The target is an Smr domain-containing protein from Oscillospiraceae, represented by a sequence that may cover just one domain: MREHSGILTVDLHGKNVYQARVTVDALLRRAGGGVYRIRLIHGHHGGTALRDFLRQEYAGHPKVRRLILSPDGGTTDLVLRAFC

The starting design is a minibinder of 93 residues: QDLWDIFVSANPKSEDELLSTMMTIANNASASRRTKRRLRRRGRRKVRRVRRKLRKAKKIGEEALFNELFLVLGQYIDEVEDEIEAEQEEQQQ

Predicted complex (target, then binder):
């Protein structure tokens, strides 16, 4: 896991949906105030289960403004809401 | 953050692997020697509790086992981060 310029990048490759949810929930809970985007790497091979789950679970999350899927389909970014 | 790299990359498949991962996390924590000892002790307690819980569960599948181990590891990392933050706040005076 690596934070760079307010983007927290996390590799979810090899995790099942349950493990990914535990991971992403923890990230959303603990992301510092300087983090405005969480980049989730879920890979280019295998099924779309993680991609589809992330969209379904986090598109409506209170801390998430929107999701951005990479052009190659291998990453999903959670754009975080600004502080109120 | 090196601790989150350990957590995110972890995939414990047994209680022994869970314990080993917790010890690695505690040993790599940016904390005092006393705090690291406390974190290691806490990890051992959590694994003992998991072992008791799994002995009571007669029909646990591999996926349910792996999910439980990962859930407990996530709880541990949260507690480790809380301890590090608390120690850092004390040092700021």
């Amino acid at each position: 896991m690596r934070e760079h310029s307010g983007i927290l990048t996390v590799d979810l490759h090899g995790k099942n949906v349950y493990q990914a949810r535990v991971t992403v929930d923890a990230l959303l809970r603990r992301a510092g105030g300087g983090v405005y985007r969480i980049r989730l790497i879920h890979g280019h091979h295998g099924g779309t289960a993680l991609r589809d789950f992330l969209r379904q679970e986090y598109a409506g999350h209170p801390k998430v403004r929107r999701l951005i899927l990479s052009p190659d389909g291998g990453t999903t970014d959670l754009v975080l809401r600004a502080f109120c | 953050q090196d601790l989150w790299d350990i957590f995110v990359s972890a995939n414990p498949k047994s209680e022994d692997e869970l314990l080993s991962t917790m010890m690695t996390i505690a040993n790599n924590a940016s904390a005092s020697r006393r705090t690291k000892r406390r974190l290691r002790r806490r990890g051992r307690r959590k694994v003992r509790r998991v072992r008791r819980k799994l002995r009571k569960a007669k029909k646990i599948g591999e996926e349910a086992l792996f999910n439980e181990l990962f859930l407990v590891l996530g709880q541990y990392i949260d507690e480790v981060e809380d301890e590090i933050e608390a120690e850092q706040e004390e040092q700021q005076q």

The site combines a helical stretch of the target, from Tyr18 to Arg30, with loop residues Met1 and Gly14 to Asn16 and nearby strand residues such as Val10. From the binder's first helix, Trp4 lies against target Met1, Ala26, Leu27 and Arg30, while Asp5 and Val8 reach target Met1, Val10 and Lys15. The binder's fourth helix follows the target from Asn16 to Arg30. All structures and changes in binding described here are computational predictions, not experimental observations. Each variant is made from, and compared with, the current lead, which is initially the starting design.

Glu85→Gln, in the binder's fourth helix, is predicted to be tolerated, with no gain to justify keeping it. Glutamate forms a salt bridge with target Arg30, whereas the neutral amide finds no lasting partner. Binder Val8 also loses its packing against target Val10. The salt bridge at this end of the interface appears dispensable.

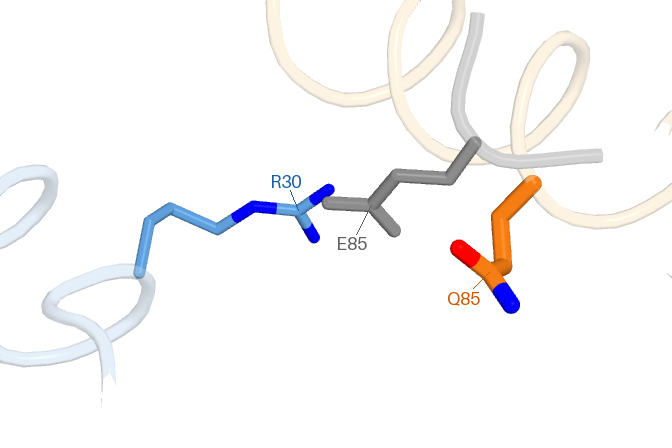
Glu85→Gln beside target Arg30, with the old side chain in gray, the new one in orange and the target in blue. Here and below, any dashes link polar atoms that lie close in one sampled model; only those that persist from model to model count as bonds in the text.

Asp5→Glu, in the first helix, scores level with the starting design and is set aside. Aspartate rests against target Met1 and hydrogen-bonds to its backbone. Glutamate, one methylene longer, only brushes target Met1 and Arg2, which suggests that a close fit here contributes little.

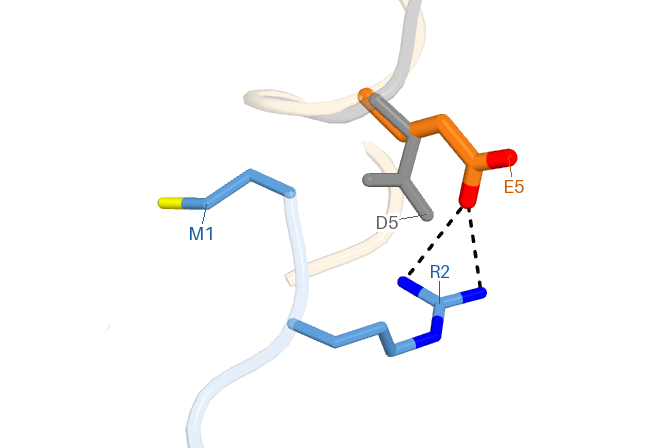
Asp5→Glu with target Met1 and Arg2.

Asn67→Val, in the fourth helix, is predicted to diminish binding severely. The asparagine hydrogen-bonds to target Asn16 and lies against target Tyr18; with valine, the binder can no longer be placed reliably. Valine has no polar side-chain group, and its β-branched shape is a poor match for a helix, so either property could contribute.

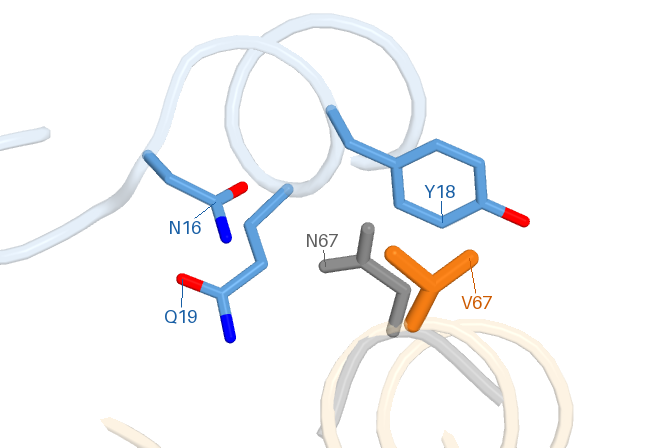
Asn67→Val laid onto the starting pose, with target Asn16, Tyr18 and Gln19.

The double substitution Leu71→Glu/Asp78→Leu leaves predicted binding essentially unchanged and is not retained. On the fourth helix, Glu71 preserves the packing against target Tyr18 and adds a hydrogen bond to it, while Leu78 exchanges a salt bridge with target Arg29 for nonpolar contact. Binder Phe7 gains contact with target Thr23, but binder Asp82 and Glu85 lose their salt bridges to target Arg30. Gains and losses may cancel.

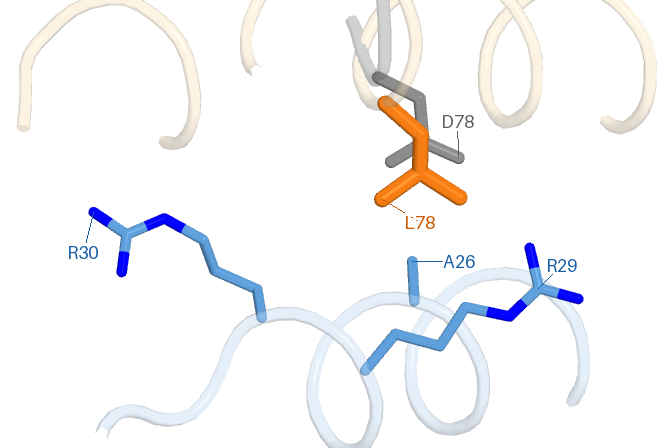
Asp78→Leu with target Ala26, Arg29 and Arg30.

Asn67→Val/Asp78→Gln scores far below the starting design. The pair removes the side chains that bond to target Asn16 and Arg29, and no dependable binding mode emerges. Since Val67 alone is similarly damaging, it probably suffices to explain the result, leaving the effect of Gln78 unknown.

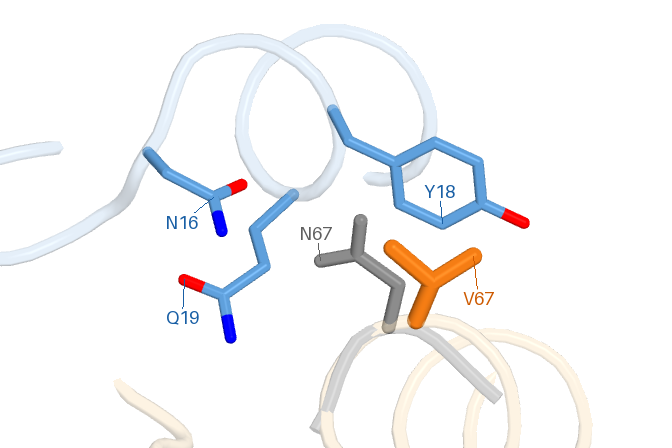
Asn67→Val from the double variant, superimposed on the starting pose near target Asn16, Tyr18 and Gln19.

Asn11→Gln/Phe66→His/Leu71→Phe is predicted to boost binding and becomes the current lead. In the loop after the first helix, position 11 gives up a hydrogen bond to target Gln19 for glancing contact with target Gly14 and Lys15. His66, like the phenylalanine before it, only grazes target Gln19, and Phe71 takes over the packing against target Tyr18. A new hydrogen bond from binder Glu63 to target Asn16 may reflect a better seating of the fourth helix, but no single substitution can be credited.

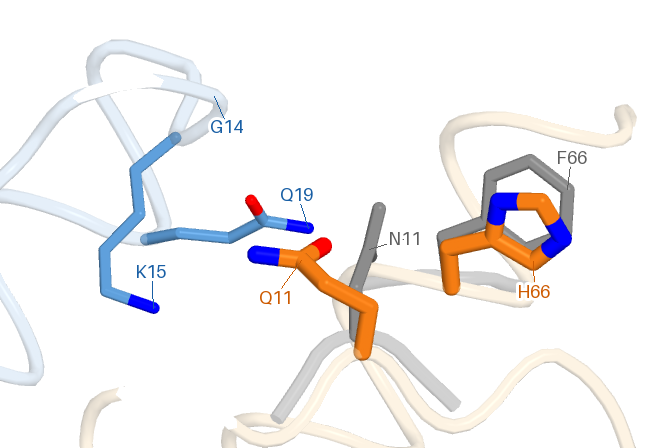
Asn11→Gln and Phe66→His with target Gly14, Lys15 and Gln19.

Asn67→Gln/Phe70→Gln is expected to hurt badly. In the current lead, Asn67 hydrogen-bonds to target Asn16 and Gln19 and contacts target Tyr18, while Phe70, a helical turn away, covers target Gln19 and Val22. The variant has no well-defined position on the target. Lengthening the amide could spoil its bonding geometry, and replacing the ring removes hydrophobic surface, although these effects are not separated here.

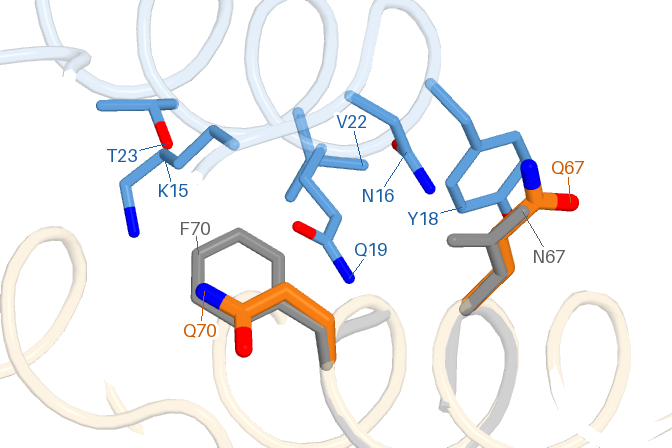
Asn67→Gln/Phe70→Gln laid onto the lead's pose, with target Lys15, Asn16, Tyr18, Gln19, Val22 and Thr23.

Ala10→Arg, in the loop following the first helix, is far inferior by the score. Alanine makes only marginal contact with target Lys15, and arginine makes no persistent contact at all, so the contacts do not explain the loss. A large cation might be unwelcome near that lysine, or might disturb the loop.

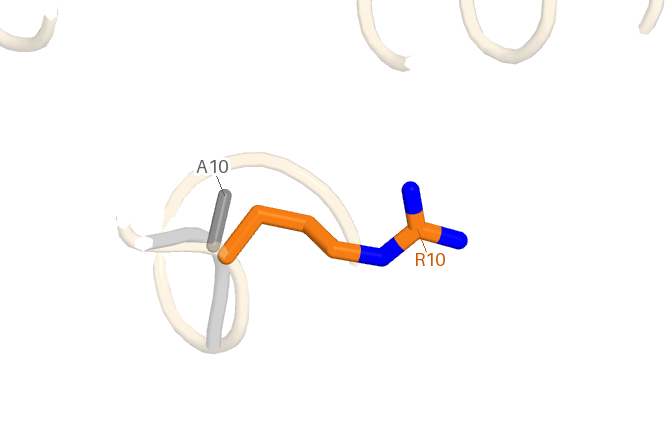
Ala10→Arg, with no target residue close enough to be drawn.

With Asp2→Pro/Asp78→Thr, the design scores below the current lead. Threonine still touches target Arg29 but cannot reproduce the aspartate's salt bridges to target Arg29 and Arg30. In the first helix, position 2 loses its faint contact with target Met1, and binder Asp5 and Val8 cease to pack against target Met1 and Val10, respectively. Proline may shift the start of that helix, but either substitution could be responsible.

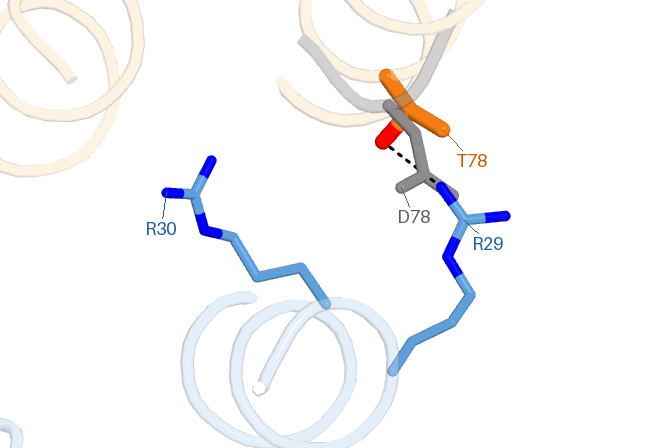
Asp78→Thr with target Arg29 and Arg30.

Asp5→Tyr/Glu81→Tyr is predicted to be neutral, and the current lead stands. Tyr5 keeps only a light touch on target Met1, giving up the aspartate's packing, backbone hydrogen bond and salt bridge to target Arg2. In the fourth helix, Tyr81 skims target Arg30, against which glutamate had packed. Binder Trp4 regains contact with target Leu27, which may compensate, or the lost interactions may simply be worth little.

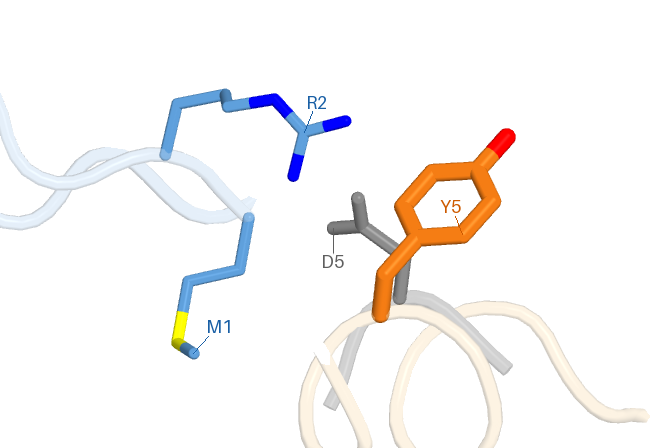
Asp5→Tyr with target Met1 and Arg2.

Glu63→Arg, early in the fourth helix, is predicted to be damaging. The hydrogen bond to target Asn16 gives way to a marginal contact, and renewed packing of binder Trp4 against target Leu27 does not make up for it. A carboxylate can accept a hydrogen bond where a guanidinium group cannot, suggesting that this part of the target prefers an acceptor.

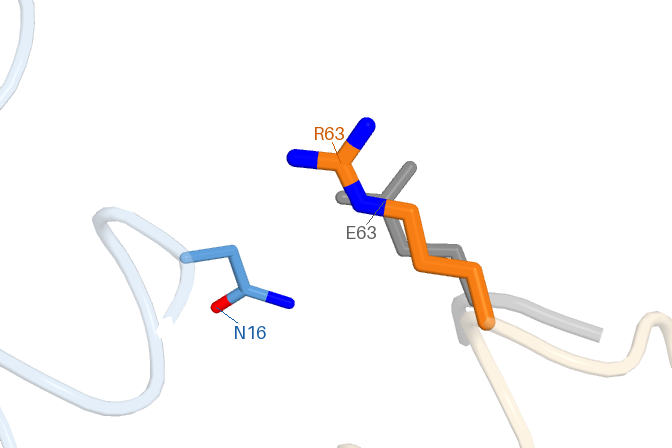
Glu63→Arg beside target Asn16.

Asp78→Leu, now on its own, is predicted to be advantageous and is carried forward. The salt bridges to target Arg29 and Arg30 are replaced by packing against target Ala26 and Arg29, and binder Trp4 again reaches target Leu27. The alanine methyl group and the aliphatic stem of arginine plausibly form a hydrophobic patch that leucine covers without the cost of desolvating a charge. Its earlier neutral showing may reflect the accompanying Glu71 or the different background.

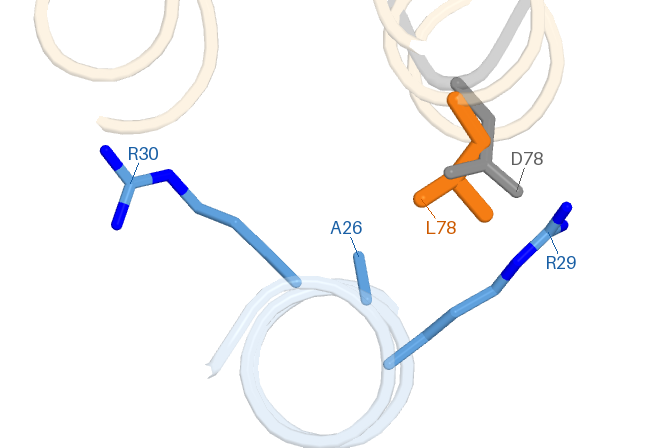
Asp78→Leu as a single substitution, with target Ala26, Arg29 and Arg30.

His66→Leu/Phe70→Asn scores far below the new lead. Histidine is only peripheral to target Gln19, whereas the phenylalanine ring sits against target Gln19 and Val22, and the variant yields no trustworthy complex. Replacing that ring with a small polar amide is the likelier cause, though Leu66 is not tested alone.

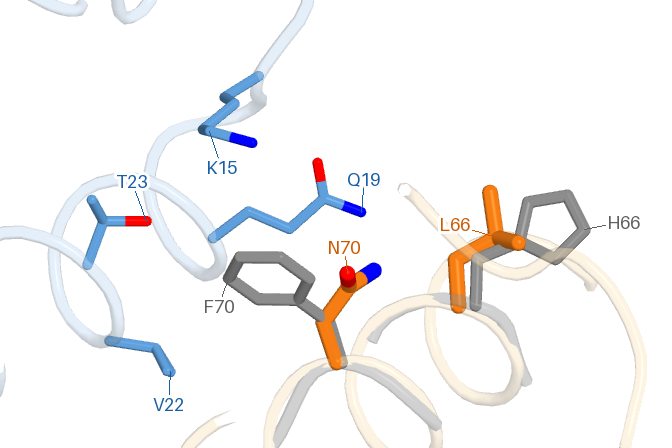
His66→Leu/Phe70→Asn superimposed on the lead's pose, with target Lys15, Gln19, Val22 and Thr23.

Gly43→Ala/Phe71→Leu is superior by the score and becomes the current lead. Position 71 returns to its original leucine, which now contacts target Val22 where phenylalanine had contacted target Tyr18. Binder Gln11 loses a hydrogen bond to the backbone of target Gly14 that was present in the preceding lead. Position 43, in the third helix, has no stable contact with the target in either form, but alanine favors helices more than glycine and may steady the fold. The gain could come from either change or both.

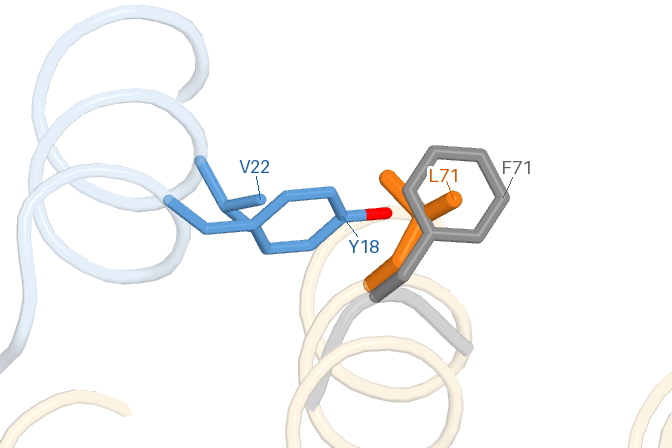
Phe71→Leu with target Tyr18 and Val22.

Phe70→Trp is predicted to diminish binding sharply. Where phenylalanine fits against target Gln19 and Val22, tryptophan leaves the binder's placement uncertain. Aromatic character alone is apparently insufficient, and the larger indole may not fit between the helices.

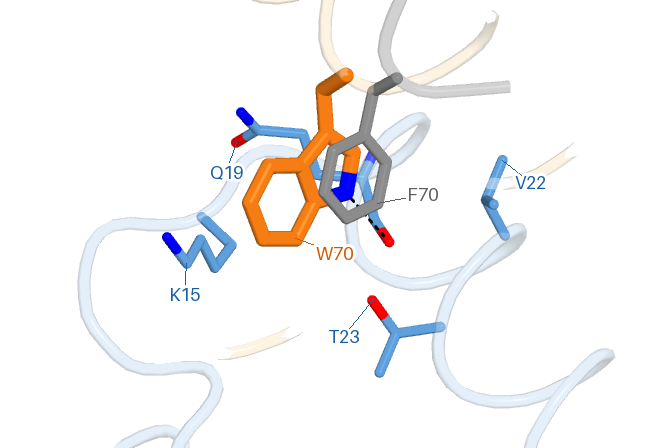
Phe70→Trp with target Lys15, Gln19, Val22 and Thr23.

Phe70→Ser is also expected to hurt greatly, and again no reliable binding mode is found. Serine is probably too short and polar to replace the ring against target Gln19 and Val22. Together with the tryptophan result and the pairs containing glutamine or asparagine, this points to a need for both nonpolar surface and a particular size.

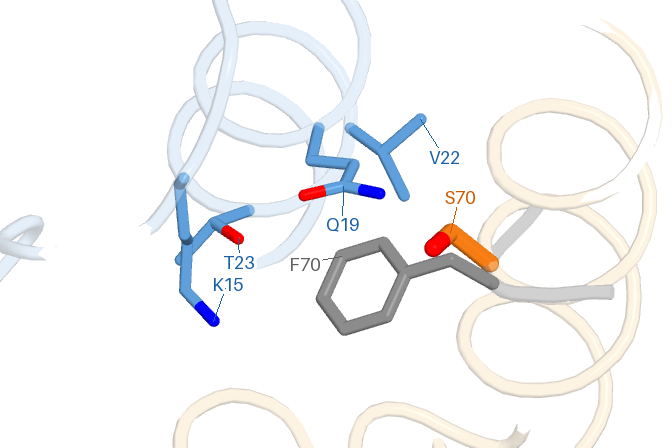
Phe70→Ser laid onto the lead's pose, with target Lys15, Gln19, Val22 and Thr23.

His66→Gln scores about the same as the current lead and is not adopted. Both side chains make only slight contact with target Gln19, consistent with a position at the rim of the interface that accepts either polar group.

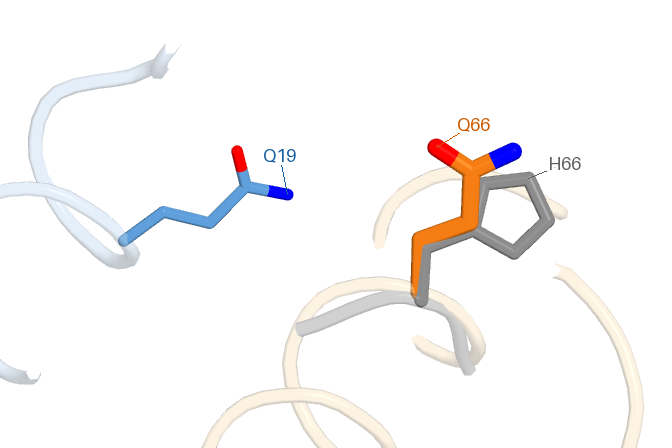
His66→Gln beside target Gln19.

The best design overall carries Asn11→Gln/Gly43→Ala/Phe66→His/Asp78→Leu, scores far above the start and has a confidently predicted interface. Its sequence is: QDLWDIFVSAQPKSEDELLSTMMTIANNASASRRTKRRLRRRARRKVRRVRRKLRKAKKIGEEALHNELFLVLGQYILEVEDEIEAEQEEQQQ

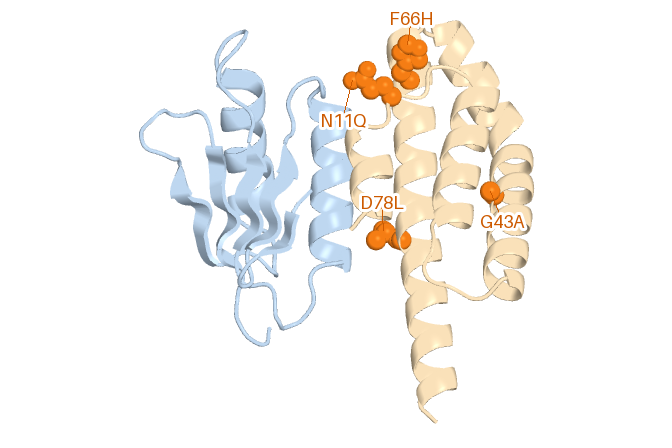
The final complex, with the target in pale blue, the binder in pale orange and the side chains that differ from the start as orange spheres.

Taken together, the predictions favor a binder anchored by Asn67 and Phe70 on its fourth helix. Position 67 calls for a short amide that can hydrogen-bond to target Asn16 and Gln19 while resting on target Tyr18, and position 70 for a phenyl ring against target Gln19 and Val22. Flanking them, the preferred residues are an acceptor such as Glu63 for target Asn16 and a leucine at 78 for target Ala26 and Arg29. Leu71 adds contact with target Val22 and is favored in combination with Ala43. On the first helix, Trp4, Phe7 and Val8 supply further hydrophobic packing, although no variant tests them.

The substitutions to avoid, by the same predictions, are valine at binder position 67, a bulkier ring or a polar residue at 70, and arginine at 10 or 63. Binder positions 5, 66, 81 and 85 accept the replacements tried. Around target Arg29 and Arg30, a well-placed nonpolar side chain is expected to serve better than retaining every salt bridge.